Q: The target is peritrophic matrix protein 1-B: MKQTVFLILFVAFSHASPLIDYRLTLQPPKNCTSAGLLCETCSELVACVENNDHTFRKDHVQTCPSGQKCVKGGCSSDSDPFCDGVADLAFPCKKVGIFPDPFYCNKFVLCVDMGQSRLQAYSSRCEDGLGYNIETGVCDVKLSGGCKVDEFPVPLCGKAGDSGALEGKPMEYYTCEEYSSGKRVLYPVIDVCPNAETYENYKCVSK

The starting design is a 74-residue minibinder: MSDKFTLEDAMIVFQALVRVEEYGFKLSKAQAERALEALDKLAADEDADLNNPLIKFDKGRIDRIKKVIKENVQ

Structure prediction before any mutation:
């Protein structure tokens, strides 16, 4: 009786909360509403410049260095309740090339060989109003104002281990990984198949 | 007179080289034409930033890069 009751209770496990794509937790890039310095995101400082027709453009000022966040119109290491929770994850370059940013549709990452088996990631921002296009490899997507789900160049992650070839570049693939610092979020990691192979059914294959 | 060499042009040339030199792929005709066009813009643009911090192209290497591209079209 008692042992059977305990075994039944152990079998009736509920699932942990599903992991969600980190991109769904981020605020989209902010738009200009007045002239001056603007933290477009927690990592990007822009200048809002008024045009002759009283619209605004964003002129990029800087990406905040590691250990700093963009707050109140500047990069700072001071604590900030909004930005302290945002991951300071450097993009993990797997291969040399240009890749979509895992978090923002208007950014891309240049991965370069620094020698000694070390790759360096350089994050860069597209021109105002443009997003990164995987198929062309340049910033030629006209954005609606923020990063809508269909404006992300990489599909949203549903669960850890989700993977697929990138549209238009079948030698490049994403794999959804859990963020390593204990957050309950997923993000896409980009890699490239060796030996002119293409990505199919969770592996690189020869034609 | 000449079109300005843009970041987009630099990204196109860099990706063409990576596809050929790092991954051993051939370029489509369209990919090669766009990259050669970008290199012509680099050669003609007197104000081109030769020290673009993201992607650095030395004007002295244009002919070598064009040869690599032309030899690796599908």
């Amino acid at each position: 009786m008692k042992q059977t009751v305990f075994l039944i209770l152990f079998v009736a496990f509920s699932h942990a909360s599903p992991l969600i794509d980190y991109r769904l937790t981020l605020q989209p890039p902010k738009n200009c509403t007045s002239a001056g310095l603007l933290c477009e995101t927690c990592s990007e400082l822009v200048a809002c410049v008024e045009n002759n027709d009283h619209t605004f453009r964003k002129d990029h000022v800087q990406t905040c260095p590691s250990g700093q966040k963009c707050v109140k119109g500047g990069c700072s290491s001071d604590s900030d309740p909004f930005c302290d929770g945002v991951a300071d994850l450097a993009f993990p370059c797997k291969k040399v090339g240009i890749f979509p940013d895992p978090f923002y549709c208007n950014k891309f990452v240049l991965c370069v060989d620094m020698g000694q088996s070390r790759l360096q990631a350089y994050s860069s921002r597209c021109e105002d109003g443009l997003g990164y296009n995987i198929e062309t490899g340049v910033c030629d997507v006209k954005l609606s104002g923020g990063c809508k789900v269909d404006e992300f160049p990489v599909p949203l992650c549903g669960k850890a281990g989700d993977s697929g070839a990138l549209e238009g570049k079948p030698m490049e693939y994403y794999t959804c990984e859990e963020y390593s610092s204990g957050k309950r979020v997923l993000y896409p990691v980009i890699d490239v198949c060796p030996n002119a192979e293409t990505y199919e059914n969770y592996k690189c294959v020869s034609k | 007179m000449s079109d300005k060499f843009t970041l987009e042009d630099a990204m196109i040339v860099f990706q063409a080289l990576v596809r050929v030199e790092e991954y051993g792929f051939k370029l489509s005709k369209a990919q090669a034409e766009r990259a050669l066009e970008a290199l012509d813009k680099l050669a003609a643009d007197e104000d081109a930033d030769l020290n673009n911090p993201l992607i650095k192209f030395d004007k002295g290497r244009i002919d070598r890069i064009k040869k690599v591209i032309k030899e690796n079209v599908q």

How does it sit?

A: Its first helix lays Met11 and Phe14 across a hydrophobic patch that includes target Ile98, Phe108 and Leu110, while its Gln15 and Tyr23 hydrogen-bond to the target's backbone. The following loop and third helix add contacts. All structures here are computed, so every effect on binding is a prediction rather than a measurement.

Q: What happens with isoleucine in place of the binder's Gln15, valine in place of Arg19 and phenylalanine in place of Ile55?

A: Gln15 rests on target Ile98 and hydrogen-bonds to target Gly137 and Lys169. Arg19 grazes target Met171, and Ile55 meets target Leu110. This design ranks far lower, with no reliable pose. Isoleucine cannot make glutamine's side-chain hydrogen bonds, which may contribute.

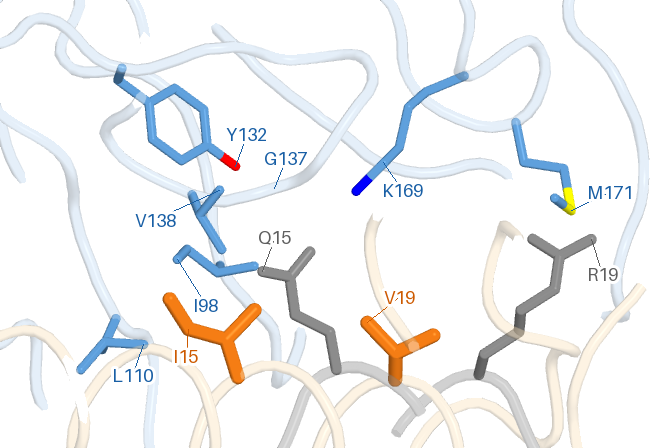
Isoleucine in place of Gln15 and valine in place of Arg19, old side chains gray and new orange, with target residues including Gly137, Lys169 and Met171 in blue. Only one of the repeated predictions is pictured each time, with dashes for its possible hydrogen bonds; only those that persist from model to model count as bonds in the text.

Q: What about tyrosine in place of both Met11 and Ile12?

A: Met11 nestles among target Ile98, Phe108, Tyr132 and Val138, the last of which Ile12 also touches. The pair is predicted to weaken binding greatly. The binder's placement is uncertain, but the rings may be too bulky here.

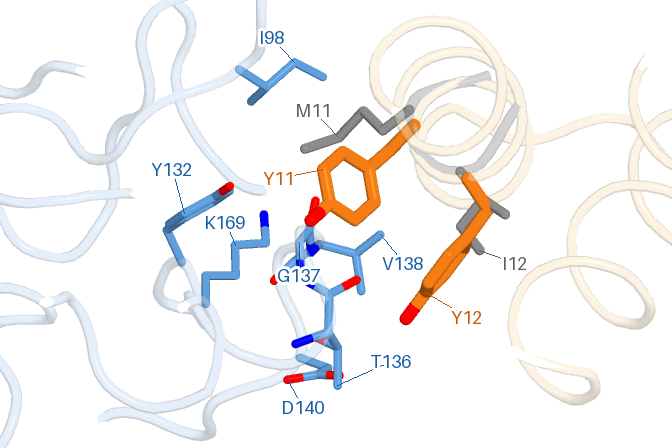
Tyrosine in place of Met11 and Ile12, overlaid on the earlier pose beside target Ile98, Tyr132 and Val138.

Q: And asparagine in place of both Glu8 and Arg61?

A: Glu8 lies against target Val138, while Arg61 has no lasting target contact. This is predicted to improve binding and becomes the working design. Asn8 keeps the old contact and hydrogen-bonds to the backbone of target Cys139. Met11 also reaches that cysteine and binder Leu7 meets target Phe108, though Gln15 loses its bond to target Lys169. The amide's new bond plausibly helps, but neither substitution is tested alone.

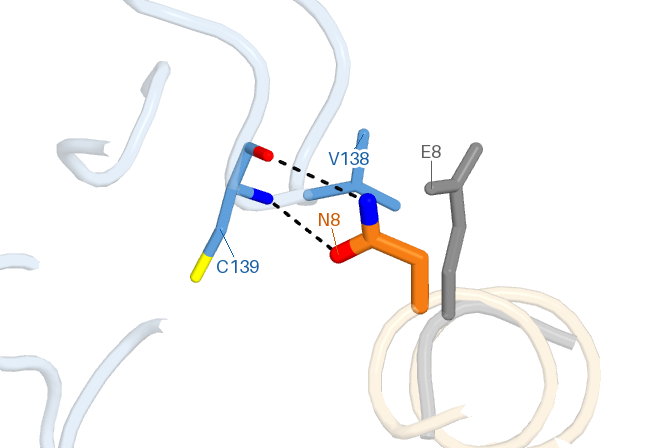
Asparagine in place of Glu8, beside target Val138 and Cys139.

Q: How about asparagine in place of Gln15 and arginine in place of Tyr23?

A: Gln15 touches target Ile98 and bonds to the backbone of target Gly137. Tyr23 touches target Lys95 and Val192 and bonds to the backbone of target Val96. The result ranks higher and becomes the working design. Both backbone bonds persist, Arg23 keeps target Val192, and binder Val18 gains target Gly97. Perhaps the shorter amide lets the helix settle better, though either substitution could be responsible.

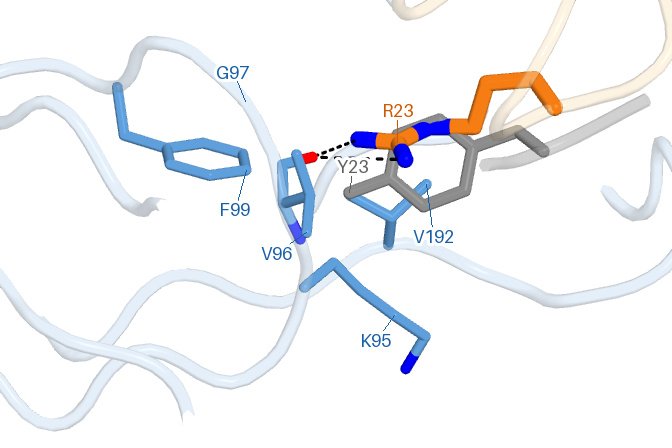
Arginine in place of Tyr23, near target Lys95, Val96 and Val192.

Q: What of alanine in place of Asn8, isoleucine in place of Met11 and tyrosine in place of Arg23?

A: Asn8 and Arg23 bond to the target backbone at Cys139 and Val96, and Met11 occupies the hydrophobic patch. These substitutions are predicted to impair binding severely, and no dependable pose emerges. Losing the amide and swapping flexible methionine for a branched side chain are both possible causes.

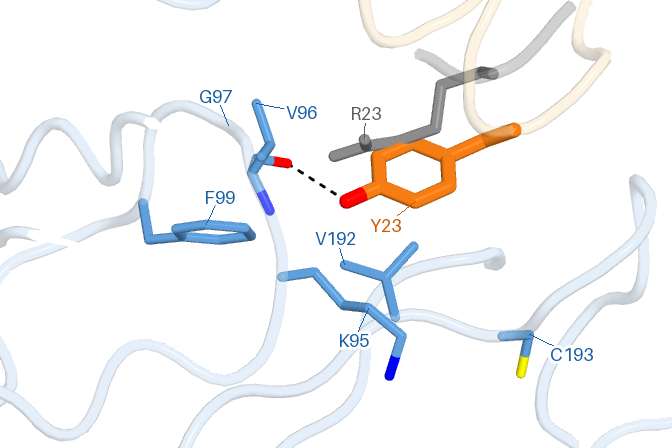
Tyrosine in place of Arg23, near target Lys95, Val96 and Val192.

Q: Suppose there is phenylalanine in place of Leu7, glycine in place of Met11 and valine in place of Ile12?

A: Leu7 and Met11 share target Phe108, and Ile12 now only brushes target Val138. The design ranks much lower and cannot be placed with confidence. Glycine removes methionine's packing and tends to loosen helices, which may explain part of the drop.

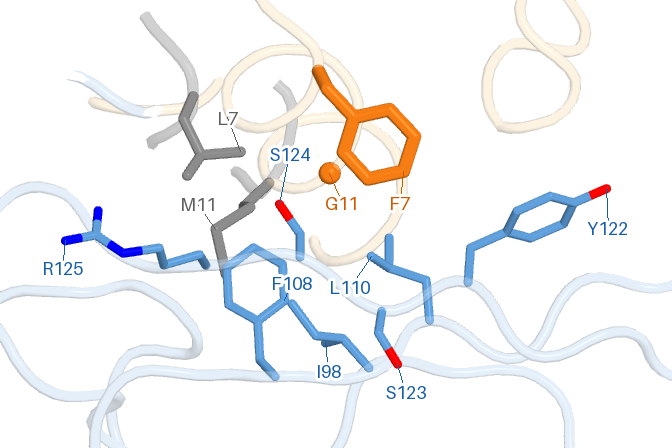
Glycine in place of Met11 and phenylalanine in place of Leu7, with target Ile98, Phe108 and Leu110.

Q: And aspartate in place of Glu33, with serine in place of Asn51?

A: Neither Glu33, on the second helix, nor Asn51, in a loop, steadily touches the target. Predicted binding is essentially unchanged, and the working design stays. The new residues also lack steady contacts, probably explaining the indifference.

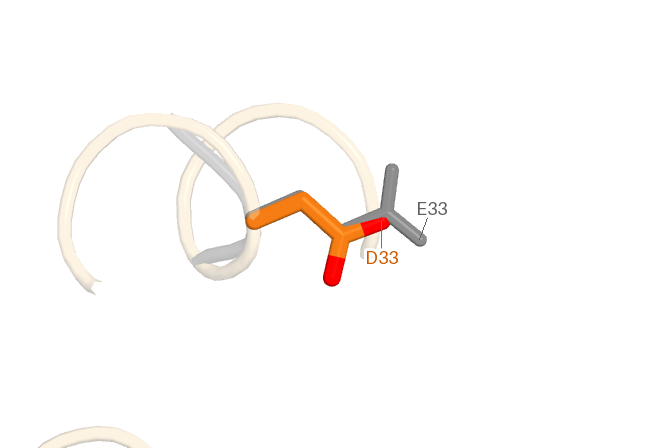
Aspartate in place of Glu33, with no target residue close enough to draw.

Q: What if serine in place of Asn51 comes with isoleucine in place of Phe25?

A: Asn51 is off the interface, while Phe25 reaches from a loop to target Met171 and Ala196. This ranks about level and is not kept. Ile25 touches the same partners, suggesting that an aromatic ring is unnecessary there.

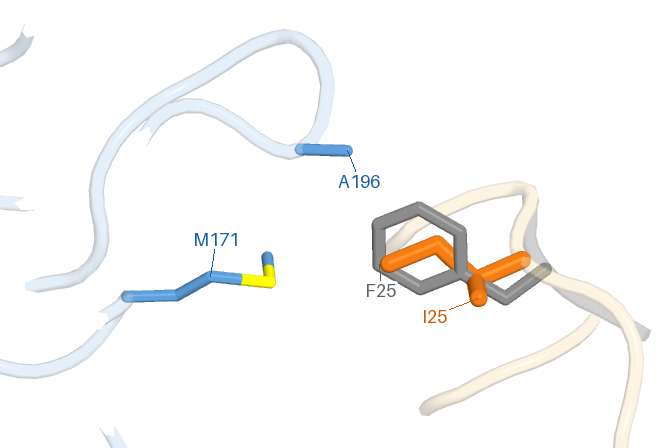
Isoleucine in place of Phe25, beside target Met171 and Ala196.

Q: How do alanine in place of Ile12 and aspartate in place of Glu22 fare?

A: Ile12 skims target Val138, and Glu22 leans on target Val96. Together the substitutions are predicted to weaken binding. Ala12 retains a faint contact, but Asp22 scarcely reaches its partner. Aspartate is one methylene shorter, so lost packing may be the cost.

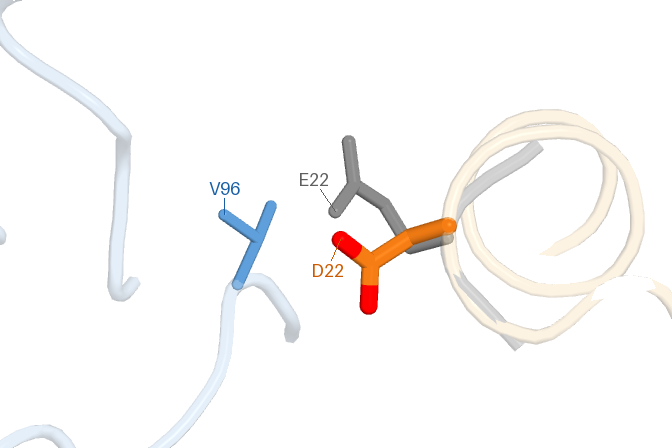
Aspartate in place of Glu22 near target Val96, with the old binder overlaid on the new pose.

Q: What about tyrosine in place of Met11 and leucine in place of Asn15?

A: Met11 contacts the patch around target Ile98 and Phe108, and Asn15 bonds to target Gly137. This design ranks far lower, its pose unresolved. Tyrosine may crowd the patch, and leucine's side chain cannot hydrogen-bond.

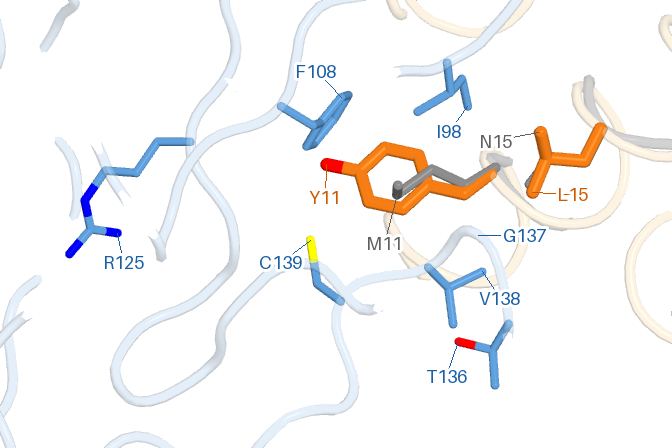
Tyrosine in place of Met11 and leucine in place of Asn15, overlaid on the earlier pose near target Ile98, Phe108 and Gly137.

Q: And tyrosine in place of Val18, with phenylalanine in place of Glu22?

A: Both original residues touch target Val96, and Val18 also meets target Gly97. The pair is predicted to impair binding greatly. Those contacts survive, and Phe22 adds target Asp113, so the contacts leave the drop largely unexplained. Large rings may simply fit this surface poorly.

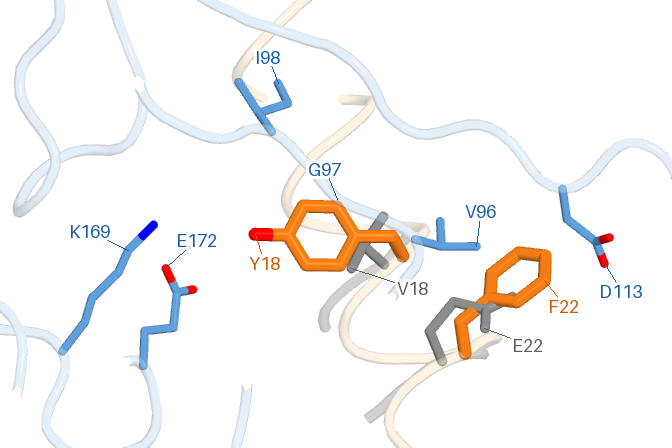
Tyrosine in place of Val18 and phenylalanine in place of Glu22, with target Val96, Gly97 and Asp113.

Q: What follows from alanine in place of Met11, valine in place of Leu54 and glycine in place of Ile55?

A: Met11 spans the hydrophobic patch, while Leu54 and Ile55, on the third helix, lightly touch the area around target Leu110. The design ranks much lower. Ala11 keeps only target Phe108, Val54 meets target Val112, and Gly55 has no steady contact. Asn15 loses its backbone bond too. These losses apparently outweigh some packing gained elsewhere.

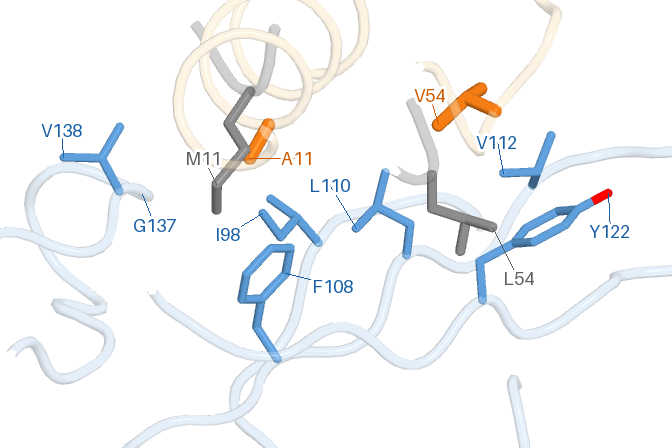
Alanine in place of Met11 and valine in place of Leu54, with target Phe108, Leu110 and Val112.

Q: How about phenylalanine in place of both Met11 and Asn15?

A: Met11 supplies broad nonpolar contact, and Asn15 the bond to target Gly137. The change is predicted to weaken binding sharply, leaving no trustworthy pose. Hydrophobicity alone seems insufficient, since a rigid ring offers neither methionine's flexibility nor asparagine's amide.

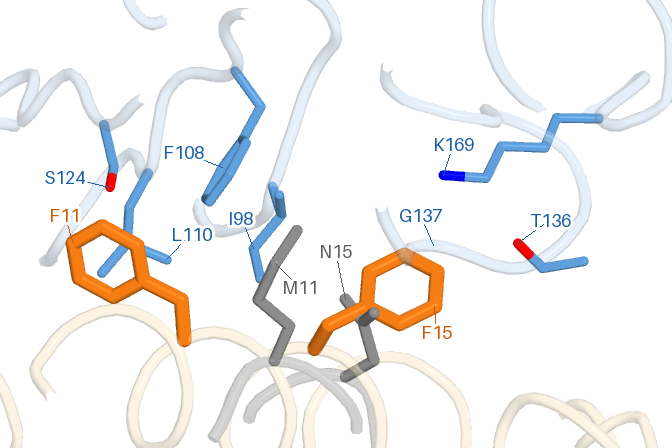
Phenylalanine in place of Met11 and Asn15, with target Ile98, Phe108 and Gly137.

Q: And valine in place of Phe25, with glycine in place of Leu54?

A: Phe25 covers target Met171 and Ala196, and Leu54 grazes target Leu110 and Ser124. The ranking hardly moves, so the working design stands. Val25 keeps only target Met171, which Arg23 now also touches, and Gly54 makes glancing contacts. Neither large side chain appears essential.

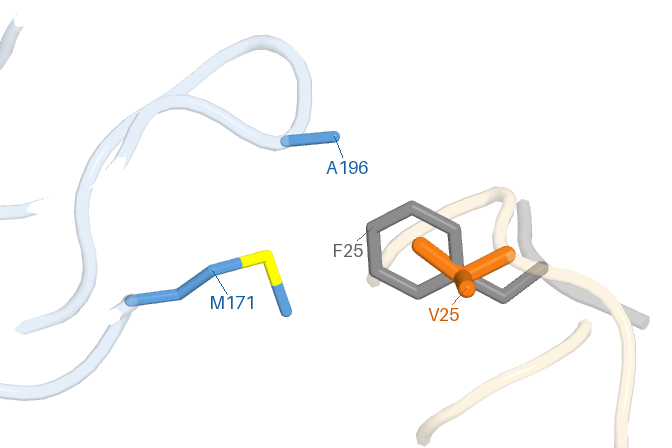
Valine in place of Phe25, near target Met171 and Ala196.

Q: What of isoleucine in place of Met11 and histidine in place of Phe14?

A: Both original residues press on target Ile98, and Phe14 also covers target Gly97 and Leu110. This ranks far lower, with no convincing placement. Isoleucine's shorter reach and histidine's polarity could each suit this oily surface badly.

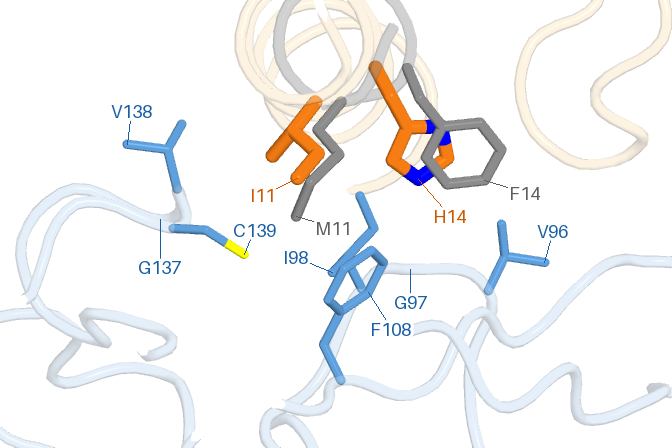
Isoleucine in place of Met11 and histidine in place of Phe14, with target Gly97, Ile98 and Phe108.

Q: What happens with glycine in place of Ala10, isoleucine in place of Phe25 and valine in place of Asp58?

A: Only Phe25 has steady partners, target Met171 and Ala196. The combination is predicted to strengthen binding and becomes the working design. Ile25 retains target Met171, and binder Pro53 gains target Tyr122. The earlier design with Ile25 ranks about level, hinting that Gly10 or Val58 helps indirectly, but the contacts do not show how.

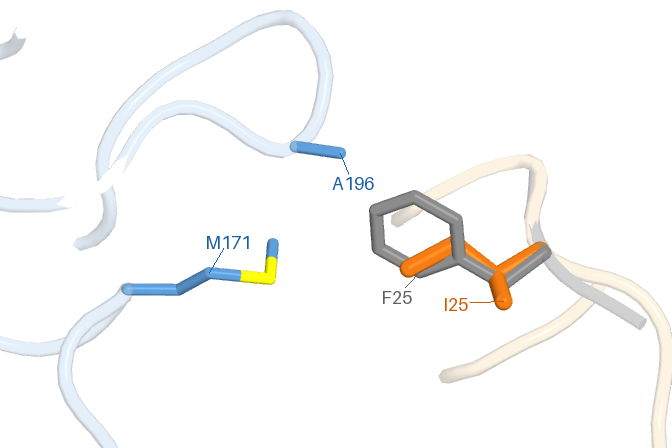
Isoleucine in place of Phe25, near target Met171 and Ala196.

Q: Which design is best overall?

A: That one, which ranks far higher than the start and has a confidently predicted interface. It carries Asn8, Gly10, Asn15, Arg23, Ile25, Val58 and Asn61: MSDKFTLNDGMIVFNALVRVEERGIKLSKAQAERALEALDKLAADEDADLNNPLIKFVKGNIDRIKKVIKENVQ

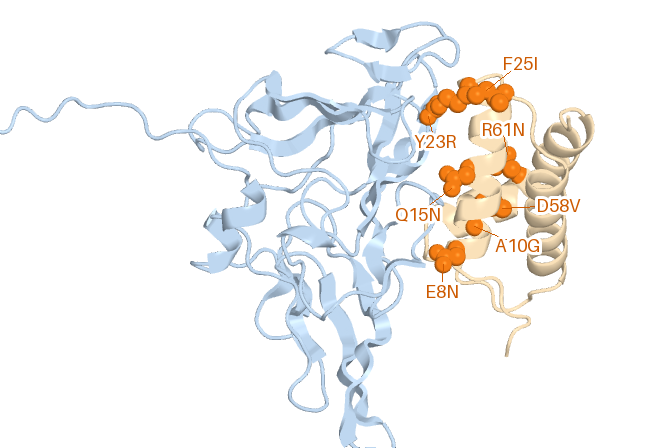
The final complex, with the target pale blue, the binder pale orange and side chains that differ from the start as orange spheres.

Q: What does this target want from a binder?

A: The predictions favor a helix with a hydrophobic center: flexible Met11 and aromatic Phe14 against the patch around target Ile98. Around them, they favor side chains that hydrogen-bond to exposed backbone, with binder Asn8, Asn15 and Arg23 reaching target Cys139, Gly137 and Val96, respectively. On the binder, compact Val18 and the longer Glu22 appear to suit the surface at target Val96, while position 25 accepts several nonpolar sizes.

The predictions disfavor large rings together at binder positions 18 and 22, and designs with a nonpolar residue at 15. Above all, every design replacing Met11, whether with a smaller, branched or aromatic residue, ranks far lower. Other substitutions always accompany that change, so its importance remains an inference, but keeping methionine is the best-supported choice.